# Antibody Fv against the flagellar protein FliT

Target, flagellar protein FliT: MNVDHHLARELAHIRVMIAQLEHLVREDDARWTSLVTTPDYWRARINEILATGLPPALEPPIRALLARLDTIRASRS

Starting antibody, heavy chain (HC) then light chain (LC), each numbered sequentially from 1: VH: EVQLQQSGAELVRPGALVKLSCKASGFTFTDHAMHWVKQRPEQGLELIGWILPGSGNTIYDPKFQDKASITADTSSNTAYLQLSSLTSEDTAVYYCARREYSSFDYWGQGTTLTVSS VL: DIKMTQSPSSMSASLGESVTITCKASRDVSSFLSWYQQKPWKSPKTLIYYADDLADGVPSRFSGSGSGQDYSLTISSLESDDTATYYCLQSYAVPPTFGSGTKLELK

Predicted complex (target, then binder):
């Protein structure tokens, strides 16, 4: 069973971008405030992936990415 | 079938405000970011910004942050681009485009805006 | 924001020739680069995803290459129907940004 190589590439990209946001938040970097809606962008990209009907093994790692985005968003309040 | 139907051409005076529309059909409107793109011959394609229709969250290119307002109405599956304080620099064709993964897969037909005194 | 420098801005070429259009990104975009064709008075059409993946229905005489900051679109065996403006788009960083475009005319 082949996982679409576009899907794998998209997931790797999303992981990198979430990690960059987490770093900016941890460092209280001023650039984070100009990126306040960026977690919602990556959530939309994850939701597009979930709508494609994934193998069950991929759902837990993908939902973990959503949880990381929720943590980033909550750090603003 | 995915379709993005844009509103008709606009001819407006400088200083006015205009609201362009993009009606989506054939997909779940709240599952995709909707982008707005400006095109002038000398400037090519310029991203204005996008909206996530489900949450209403928007992101703008900095050069459009004081010019553009992007909204969506999930009850009518319609995204909107509002442009304010119009000048001749705003004369352009405006496209809406749907994002699929990391690229745009469907484009509206474009709306021509002419700002003329 | 990532700046995309596209060259040349315009070109003319003969039927049957091969042409190459380039895009240079101001930072690494990790092959998250797509190519679009726009014929006069038409909406853009996707040619290439992920630097080198041909979109469905696009002739194999179109090809993409590159990595990091440097990307190319090659059109071999040019046909008159290839008269269009070509744009690259990076979608690695937020916001996504377009190249300035390359207008191709067939002699």
């Amino acid at each position: 069973m082949n996982v679409d190589h576009h899907l794998a590439r998209e997931l790797a990209h999303i992981r990198v971008m979430i990690a960059q946001l987490e770093h900016l938040v941890r460092e209280d970097d001023a650039r984070w405030t100009s990126l306040v809606t960026t977690p919602d962008y990556w959530r939309a990209r994850i939701n597009e992936i979930l709508a494609t009907g994934l193998p069950p093994a991929l759902e837990p790692p993908i939902r973990a990415l959503l949880a990381r985005l929720d943590t980033i968003r909550a750090s603003r309040s | 079938e995915v379709q993005l139907q844009q509103s008709g051409a606009e001819l407006v005076r400088p200083g006015a405000l205009v609201k362009l529309s993009c009606k989506a059909s054939g997909f779940t409107f709240t599952d995709h970011a909707m982008h707005w793109v400006k095109q002038r011959p000398e400037q090519g394609l310029e991203l204005i910004g996008w909206i996530l229709p489900g949450s209403g969250n928007t992101i703008y290119d900095p050069k459009f942050q004081d010019k553009a307002s992007i909204t969506a109405d999930t009850s009518s599956n319609t995204a909107y681009l509002q442009l304010s304080s119009l000048t001749s620099e705003d004369t352009a064709v405006y496209y809406c485009a749907r994002r699929e993964y990391s690229s745009f897969d469907y484009w509206g037909q474009g709306t021509t805006l002419t700002v003329s005194s | 924001d990532i700046k995309m420098t596209q060259s040349p801005s315009s070109m003319s070429a003969s039927l049957g020739e091969s042409v190459t259009i380039t895009c240079k990104a101001s930072r690494d975009v990790s092959s998250f680069l797509s190519w679009y064709q726009q014929k006069p008075w038409k909406s853009p059409k996707t040619l290439i995803y992920y630097a080198d993946d041909l979109a469905d229905g696009v002739p194999s005489r179109f090809s993409g290459s590159g990595s990091g900051q440097d990307y190319s679109l090659t059109i071999s065996s040019l046909e008159s129907d290839d008269t269009a403006t070509y744009y690259c788009l990076q979608s690695y960083a937020v916001p996504p940004t377009f190249g300035s475009g390359t207008k191709l005319e067939l002699k």

The poses and outcomes described here are a structure prediction model's opinion of each interface; none was measured at the bench.

## Around target Asp40, Glu10 and Trp42

Trial 1 made four changes to the starting design: HC Asp31Asn + HC Asn57Ile + HC Tyr101Leu + LC Val94Leu. HC Asp31, in CDR-H1, had only loose contact with target Ala44, Glu48 and Ala51. HC Asn57, in CDR-H2, hydrogen-bonded to target Asp40. HC Tyr101, in CDR-H3, lay against target Glu10 and Ile49, and LC Val94, in CDR-L3, against target Tyr41 and Trp42.

Predicted binding was stronger, and this version became the current lead. HC Ile57 gave up the hydrogen bond but rested on target Thr37 and Asp40. HC Leu101 now met target Val3 as well as Glu10, while LC Leu94 kept Trp42 only. A nonpolar leucine beside Val3 is a plausible help, though the four changes were not separated.

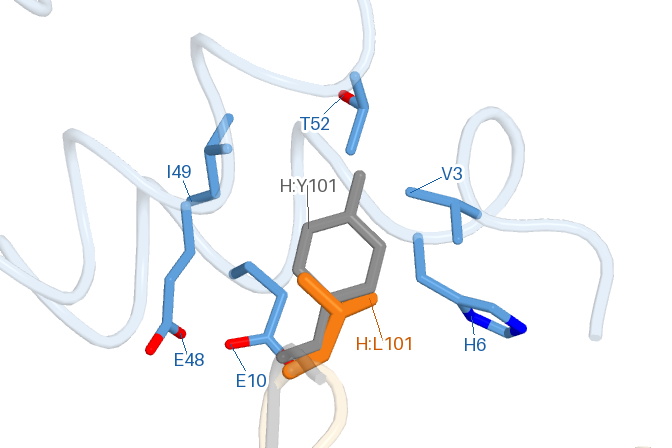
HC Tyr101Leu near target Val3, His6, Glu10 and Ile49, with the old side chain in gray, the new one in orange and the target's residues in blue. The close-ups each come from a single predicted structure, whose polar contacts are dashed; some don't hold up in repeat predictions, and the text doesn't count them.

## The CDR-H3 arginine and the light-chain face

Trial 2 tested HC Arg99Lys + LC Tyr49Phe. HC Arg99, in CDR-H3, formed a salt bridge with target Glu48 and lay against target Tyr41, despite having the like-charged target Arg45 close by. LC Tyr49, a framework residue, touched target Met1.

The model expected weaker binding, so the current lead stayed. HC Lys99 remained near Arg45 but lost both the salt bridge and the Tyr41 contact. LC Phe49 moved from Met1 to target His6, and the whole pose shifted. Losing the charge pairing with Glu48 probably mattered, but the LC change may have contributed.

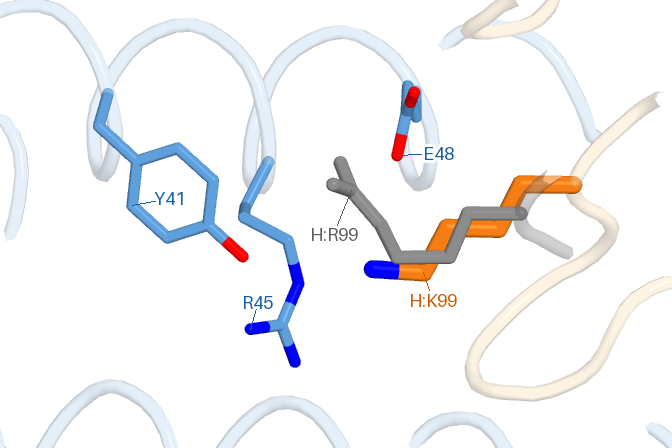
HC Arg99Lys with target Tyr41, Arg45 and Glu48.

Trial 3 combined HC Arg99Leu + LC Phe32Pro + LC Tyr49Arg + LC Tyr50Lys. HC Arg99 and LC Tyr49 had the contacts just described. LC Phe32, in CDR-L1, lay against target Arg9, Glu10 and His13. LC Tyr50, in CDR-L2, covered His6, Arg9 and Glu10 and hydrogen-bonded to Glu10.

Predicted binding was far weaker, and the current lead was kept. The model gave no pose firm enough to read new contacts from. One likely factor is charge: the set removed a positive group from beside target Glu48 and added one near target Arg9. The trial cannot say which change did the most harm.

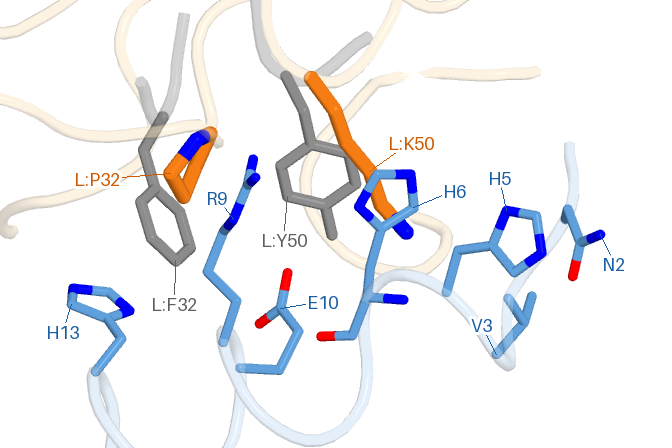
LC Tyr50Lys and LC Phe32Pro, with the variant laid onto the earlier design's pose, near target His6, Arg9, Glu10 and His13.

## CDR-H1 and the tip of CDR-H3

Trial 4 made HC Ala33Glu + HC Glu100Phe. HC Ala33, in CDR-H1, was only loosely in contact with target Glu48. HC Glu100, in CDR-H3, had a similarly slight contact with target Val3.

Binding was predicted to be stronger, and both changes were carried forward in a new current lead. HC Glu33 hydrogen-bonded to target Tyr41, although it also sat near the like-charged Glu48. HC Phe100 made slight contact with target Met1 and Val3. Elsewhere, HC Ile57 reached Tyr41, HC Arg99 lay along Arg45 and HC Leu101 met His6, while LC Tyr50 no longer packed against Glu10. The new polar contact with Tyr41 may explain part of the gain; the pair was not split.

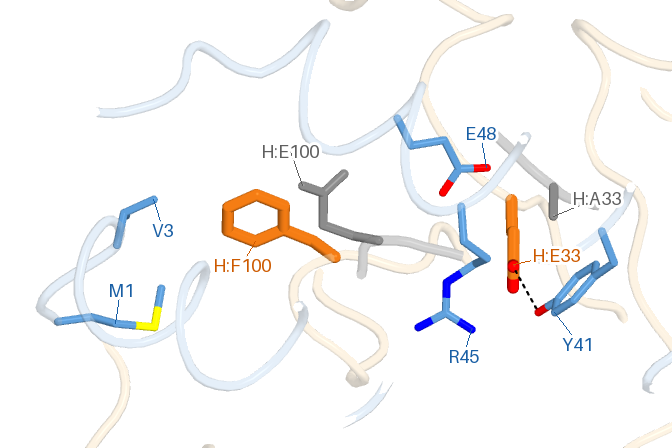
HC Glu100Phe and HC Ala33Glu near target Met1, Val3, Tyr41 and Glu48.

## The patch around target Met1, His6 and His13

Trial 5 tested HC Leu101Asn + LC Tyr50Gln + LC Asp53Ser + LC Asp56Phe. HC Leu101 lay against target Met1 and His6. LC Tyr50 covered His6 and Arg9 and hydrogen-bonded to Glu10. LC Asp53, also in CDR-L2, touched Met1 and His6 and hydrogen-bonded to His6, while the side chain of LC Asp56 hydrogen-bonded to Met1's backbone.

Far weaker binding was predicted, leaving the current lead in place. HC Asn101 kept His6 but not Met1, and LC Gln50 kept only a hydrogen bond to His6. LC Ser53 and LC Phe56 had no lasting contact with the target. Swapping nonpolar and aromatic surface for smaller polar groups probably cost contact here, but four changes came together.

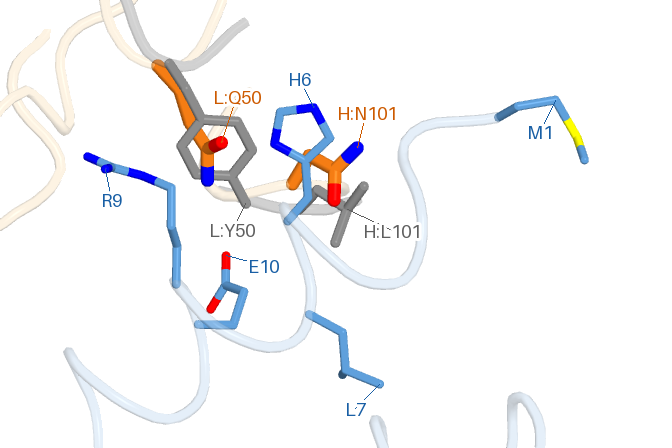
HC Leu101Asn and LC Tyr50Gln near target Met1, His6, Arg9 and Glu10.

Trial 6 made HC Ile59Tyr + LC Phe32Leu + LC Tyr50Leu + LC Tyr92Met. HC Ile59, in CDR-H2, lay against target Val36 and Tyr41. LC Phe32 touched Arg9 and His13, and LC Tyr50 was placed as before. LC Tyr92, in CDR-L3, packed against His13 and hydrogen-bonded to it through its own backbone.

This set was predicted to bind far more weakly, and the current lead did not change. The pose moved: HC Tyr59 lost steady contact, LC Leu32 met target Met17, LC Leu50 met His13 and LC Met92 met Leu35. HC Glu33, HC Gly54 and HC Phe100 gained contacts, but HC Arg99 lost its salt bridge with Glu48. Removing three light-chain aromatics at once may have loosened the hold on this patch, with no single change to blame.

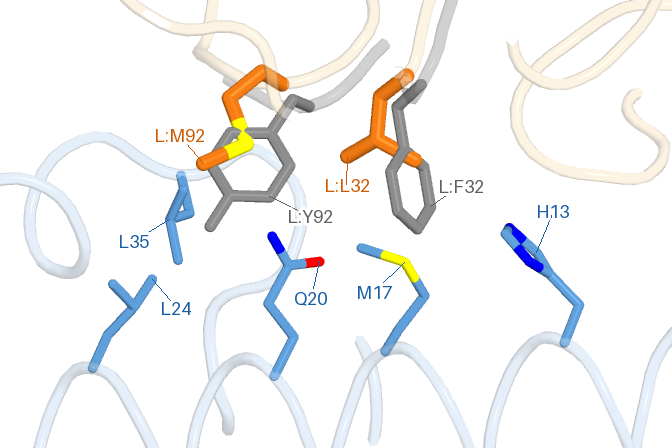
LC Tyr92Met and LC Phe32Leu, with the old binder laid onto the new pose, near target His13, Met17 and Leu35.

## The heavy-chain loops

Trial 7 made one change, HC Asn31Asp, restoring the starting residue in CDR-H1. HC Asn31 rested against target Ala51.

Predicted binding was about the same, and the current lead stayed. HC Asp31 also rested against Ala51. HC Glu33 gained packing on Tyr41, while LC Asp56 lost its hydrogen bond to Met1's backbone. The two side chains are similar in size, and Ala51 has no charged side chain to tell them apart, which fits the flat result.

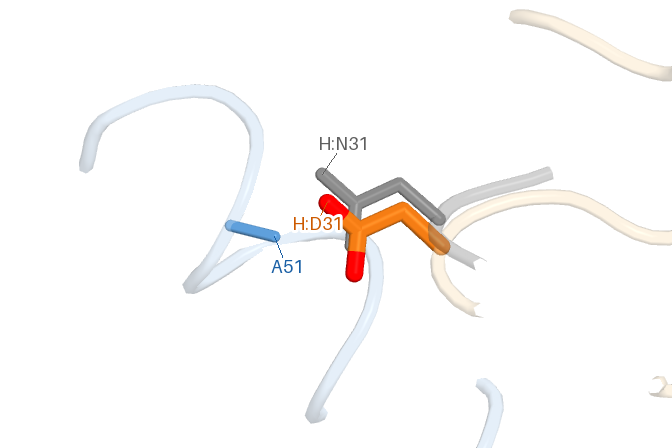
HC Asn31Asp beside target Ala51.

Trial 8 tested HC Ile59Glu + HC Phe100Met + HC Ser102His + LC Ser91Tyr. HC Ile59 lay against Val36 and Tyr41, and HC Phe100 had slight contact with Met1 and Val3. HC Ser102, in CDR-H3, hydrogen-bonded to Glu10, and LC Ser91, in CDR-L3, grazed His13.

The prediction was far weaker binding, with the current lead retained. No reliable pose emerged, so new contacts cannot be described. Putting a charged glutamate where isoleucine had met nonpolar Val36 is a likely problem, but the other three changes could share the cost.

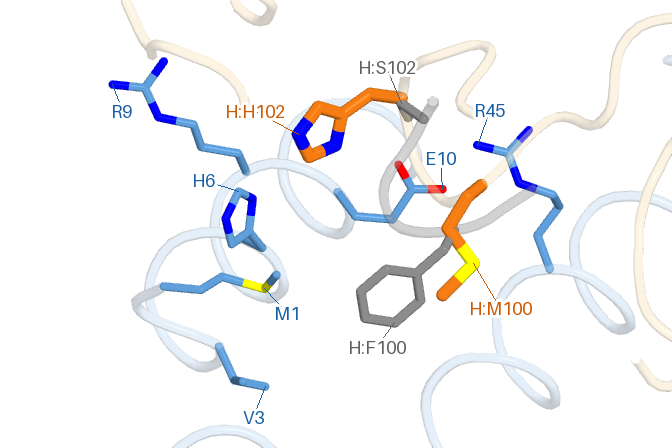
HC Ser102His and HC Phe100Met near target Met1, Val3 and Glu10.

Trial 9 made HC Ile57Asp + LC Asp53Tyr. HC Ile57 lay against target Asp40 and Tyr41. LC Asp53 touched Met1 and His6, with a hydrogen bond to His6.

Predicted binding fell by a large margin, and the current lead held. HC Asp57 made no steady contact, and LC Tyr53 kept His6 but lost Met1 and the hydrogen bond. HC Leu52 also lost Tyr41, and HC Leu101 lost His6. A negative HC Asp57 would be expected to repel target Asp40, though LC Tyr53 may have added to the loss.

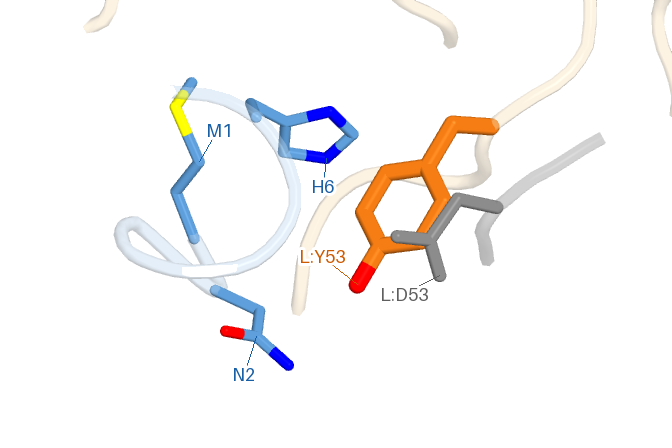
LC Asp53Tyr near target Met1, Asn2 and His6.

## CDR-L3 and CDR-L2

Trial 10 changed only LC Leu94Pro. LC Leu94 lay against target Val36, Tyr41 and Trp42.

Binding was predicted to be weaker, so the current lead remained. LC Pro94 touched the same three residues, so its own contacts do not explain the result. Losses appeared on the other chain: HC Ile59 left Val36, HC Arg99 lost its salt bridge with Glu48 and HC Leu101 left His6. These may account for the drop, but how the proline led to them is unclear.

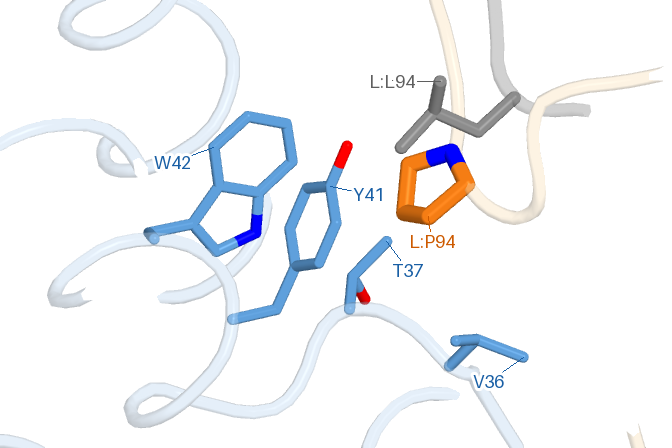
LC Leu94Pro near target Val36, Tyr41 and Trp42.

Trial 11 tested HC Thr58Met + LC Asp53Ile. HC Thr58, in CDR-H2, only grazed target Leu35, while LC Asp53 had the Met1 and His6 contacts described above.

Predicted binding was essentially unchanged, and the current lead stayed. HC Met58 still only grazed Leu35, and LC Ile53 had slight contact with His6 and Arg9. LC Asp56 lost its hydrogen bond to Met1's backbone, while HC Arg99 gained a salt bridge with Glu10. That new charge pairing may have offset the lost hydrogen bonds.

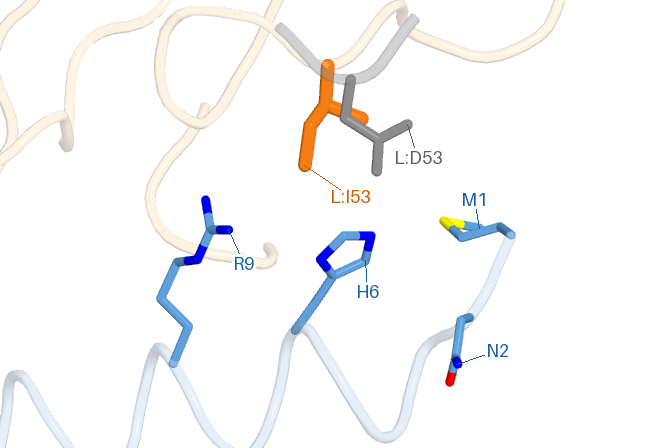
LC Asp53Ile near target Met1, His6 and Arg9.

## Glu33, Leu101 and the neighbors of Tyr41

Trial 12 made HC Glu33Asp + LC Leu94Phe. HC Glu33 hydrogen-bonded to target Tyr41 close to Glu48, and LC Leu94 lay against Val36, Tyr41 and Trp42.

The model predicted weaker binding, and the current lead was kept. HC Asp33 barely reached Tyr41, and LC Phe94 left its three partners for Leu35. HC Leu52 also lost Tyr41 and HC Ile59 lost Val36, though HC Phe100 gained Val3. Aspartate is shorter than glutamate, which fits the lost hydrogen bond, but the bulkier LC Phe94 may have done as much.

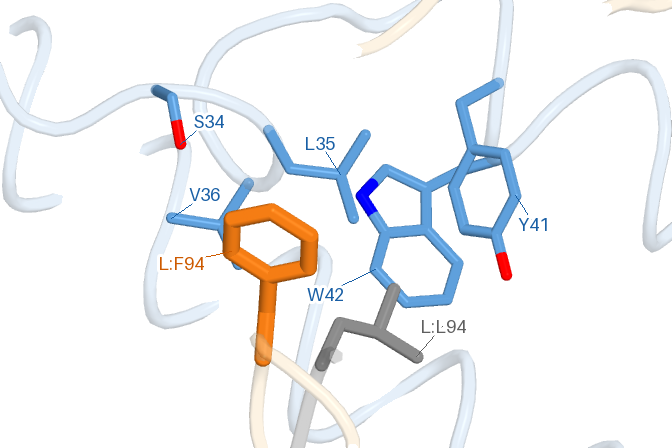
LC Leu94Phe near target Leu35, Val36, Tyr41 and Trp42.

Trial 13 combined HC Glu33Phe + HC Ile57Asn + HC Leu101Phe + LC Asp53Asn. The old residues had their familiar partners: Tyr41 for HC Glu33, Asp40 and Tyr41 for HC Ile57, and Met1 and His6 for both HC Leu101 and LC Asp53.

Weaker binding was predicted again, with no change of lead. HC Phe33 packed on Tyr41 and Ala44, HC Asn57 hydrogen-bonded to Asp40, and LC Asn53 hydrogen-bonded to target His5. HC Phe101 spread over His6, Glu10, Glu48, Ile49 and Thr52, and its backbone hydrogen-bonded to Glu48. HC Leu52 and HC Ile59 lost contacts. The larger phenylalanine touched more of the target without a predicted benefit, and the contacts do not show which change was costly.

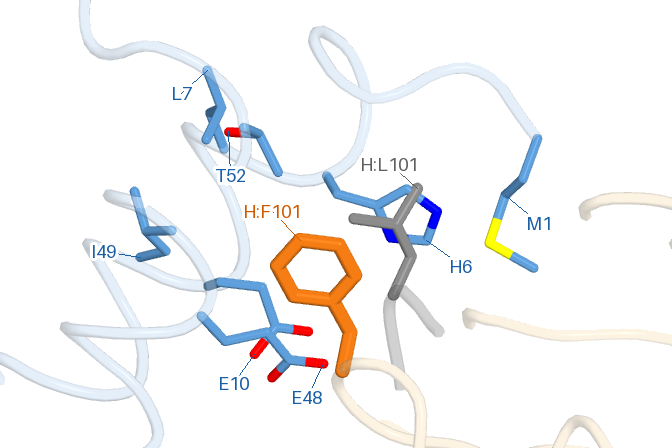
HC Leu101Phe near target His6, Glu10, Glu48, Ile49 and Thr52.

Trial 14 made LC Tyr50Phe + LC Leu94Phe. LC Tyr50 lay against His6 and Arg9 and hydrogen-bonded to Glu10; LC Leu94 was placed as before.

Predicted binding was weaker, and the current lead stood. LC Phe50 covered His6, Arg9 and Glu10 but had no hydroxyl to keep the hydrogen bond. LC Phe94 found no steady partner, and HC Leu52 lost Tyr41, although HC Ser102 gained a backbone hydrogen bond to Glu10. The missing hydroxyl and the poorly placed LC Phe94 are both plausible causes.

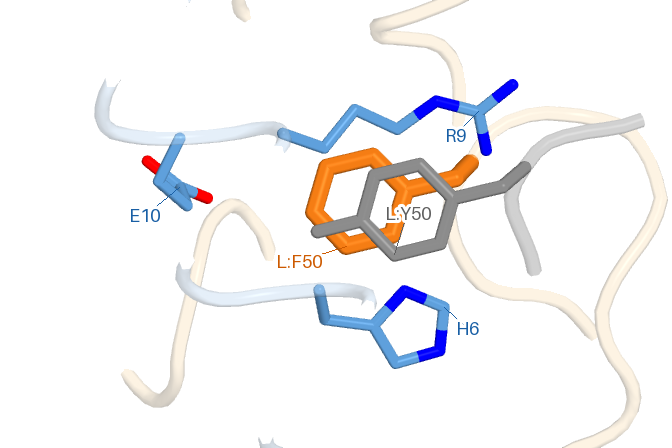
LC Tyr50Phe with target His6, Arg9 and Glu10.

## CDR-H2 beside Tyr41

Trial 15 changed only HC Leu52Val. HC Leu52 lay against target Tyr41 and Ala44.

Stronger binding was predicted, and the valine was carried forward. HC Val52 kept Tyr41 and let go of Ala44, while HC Glu33 gained packing on Tyr41 beside its hydrogen bond. The smaller side chain may fit better next to Tyr41, though the contacts alone do not prove it.

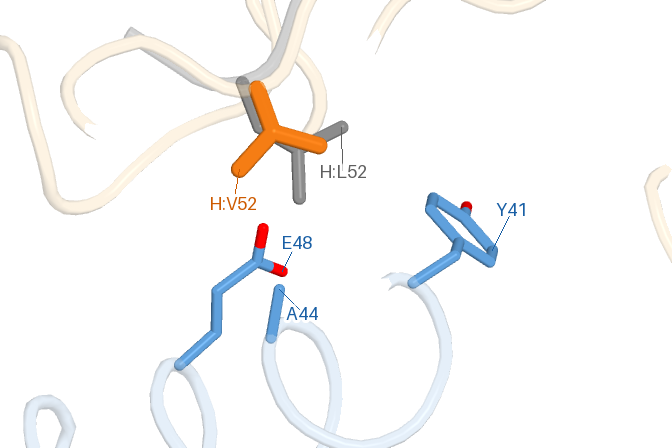
HC Leu52Val near target Tyr41, Ala44 and Glu48.

The trial 15 design was the best overall, with far stronger predicted binding than the start and a predicted interface of moderate confidence. It carries HC Asp31Asn, Ala33Glu, Leu52Val, Asn57Ile, Glu100Phe and Tyr101Leu, plus LC Val94Leu.

Final design: VH: EVQLQQSGAELVRPGALVKLSCKASGFTFTNHEMHWVKQRPEQGLELIGWIVPGSGITIYDPKFQDKASITADTSSNTAYLQLSSLTSEDTAVYYCARRFLSSFDYWGQGTTLTVSS VL: DIKMTQSPSSMSASLGESVTITCKASRDVSSFLSWYQQKPWKSPKTLIYYADDLADGVPSRFSGSGSGQDYSLTISSLESDDTATYYCLQSYALPPTFGSGTKLELK

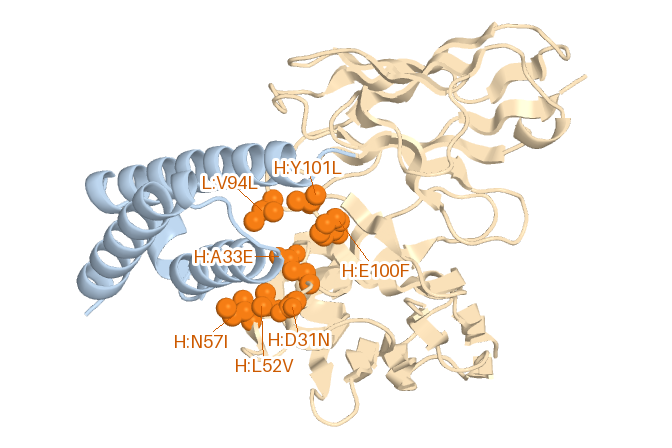
The whole final complex, with the target in pale blue, the binder in pale orange and the side chains that differ from the start as orange spheres.

## What this target wants from a binder

Target Tyr41 is the heavy chain's main anchor. The predictions favor valine over leucine at HC 52, the clearest lesson because it was tested alone. They also favor glutamate at HC 33 and nonpolar isoleucine at HC 57 and 59, though those positions changed only in company. An acid at HC 57, facing target Asp40, is best avoided. Arginine at HC 99 appears to suit target Glu48, and neither lysine nor leucine replaced it well in combination.

Near target Met1, Val3 and His6, a mid-sized nonpolar residue at HC 101 is favored: sets with asparagine or phenylalanine there did worse. On the light chain, the predictions favor keeping Phe32, Tyr50 and Tyr92 over target His6, Arg9, Glu10 and His13, with Tyr50 offering both an aromatic ring and a hydroxyl. Leucine suits LC 94; proline alone was worse there, and phenylalanine was worse in both sets that included it.

HC 31 accepts asparagine or aspartate equally. LC 53 may be tolerant too, since isoleucine there, alongside a change at HC 58, cost nothing overall. More contact is not automatically better: the broad reach of HC Phe101 came in a set with weaker predicted binding.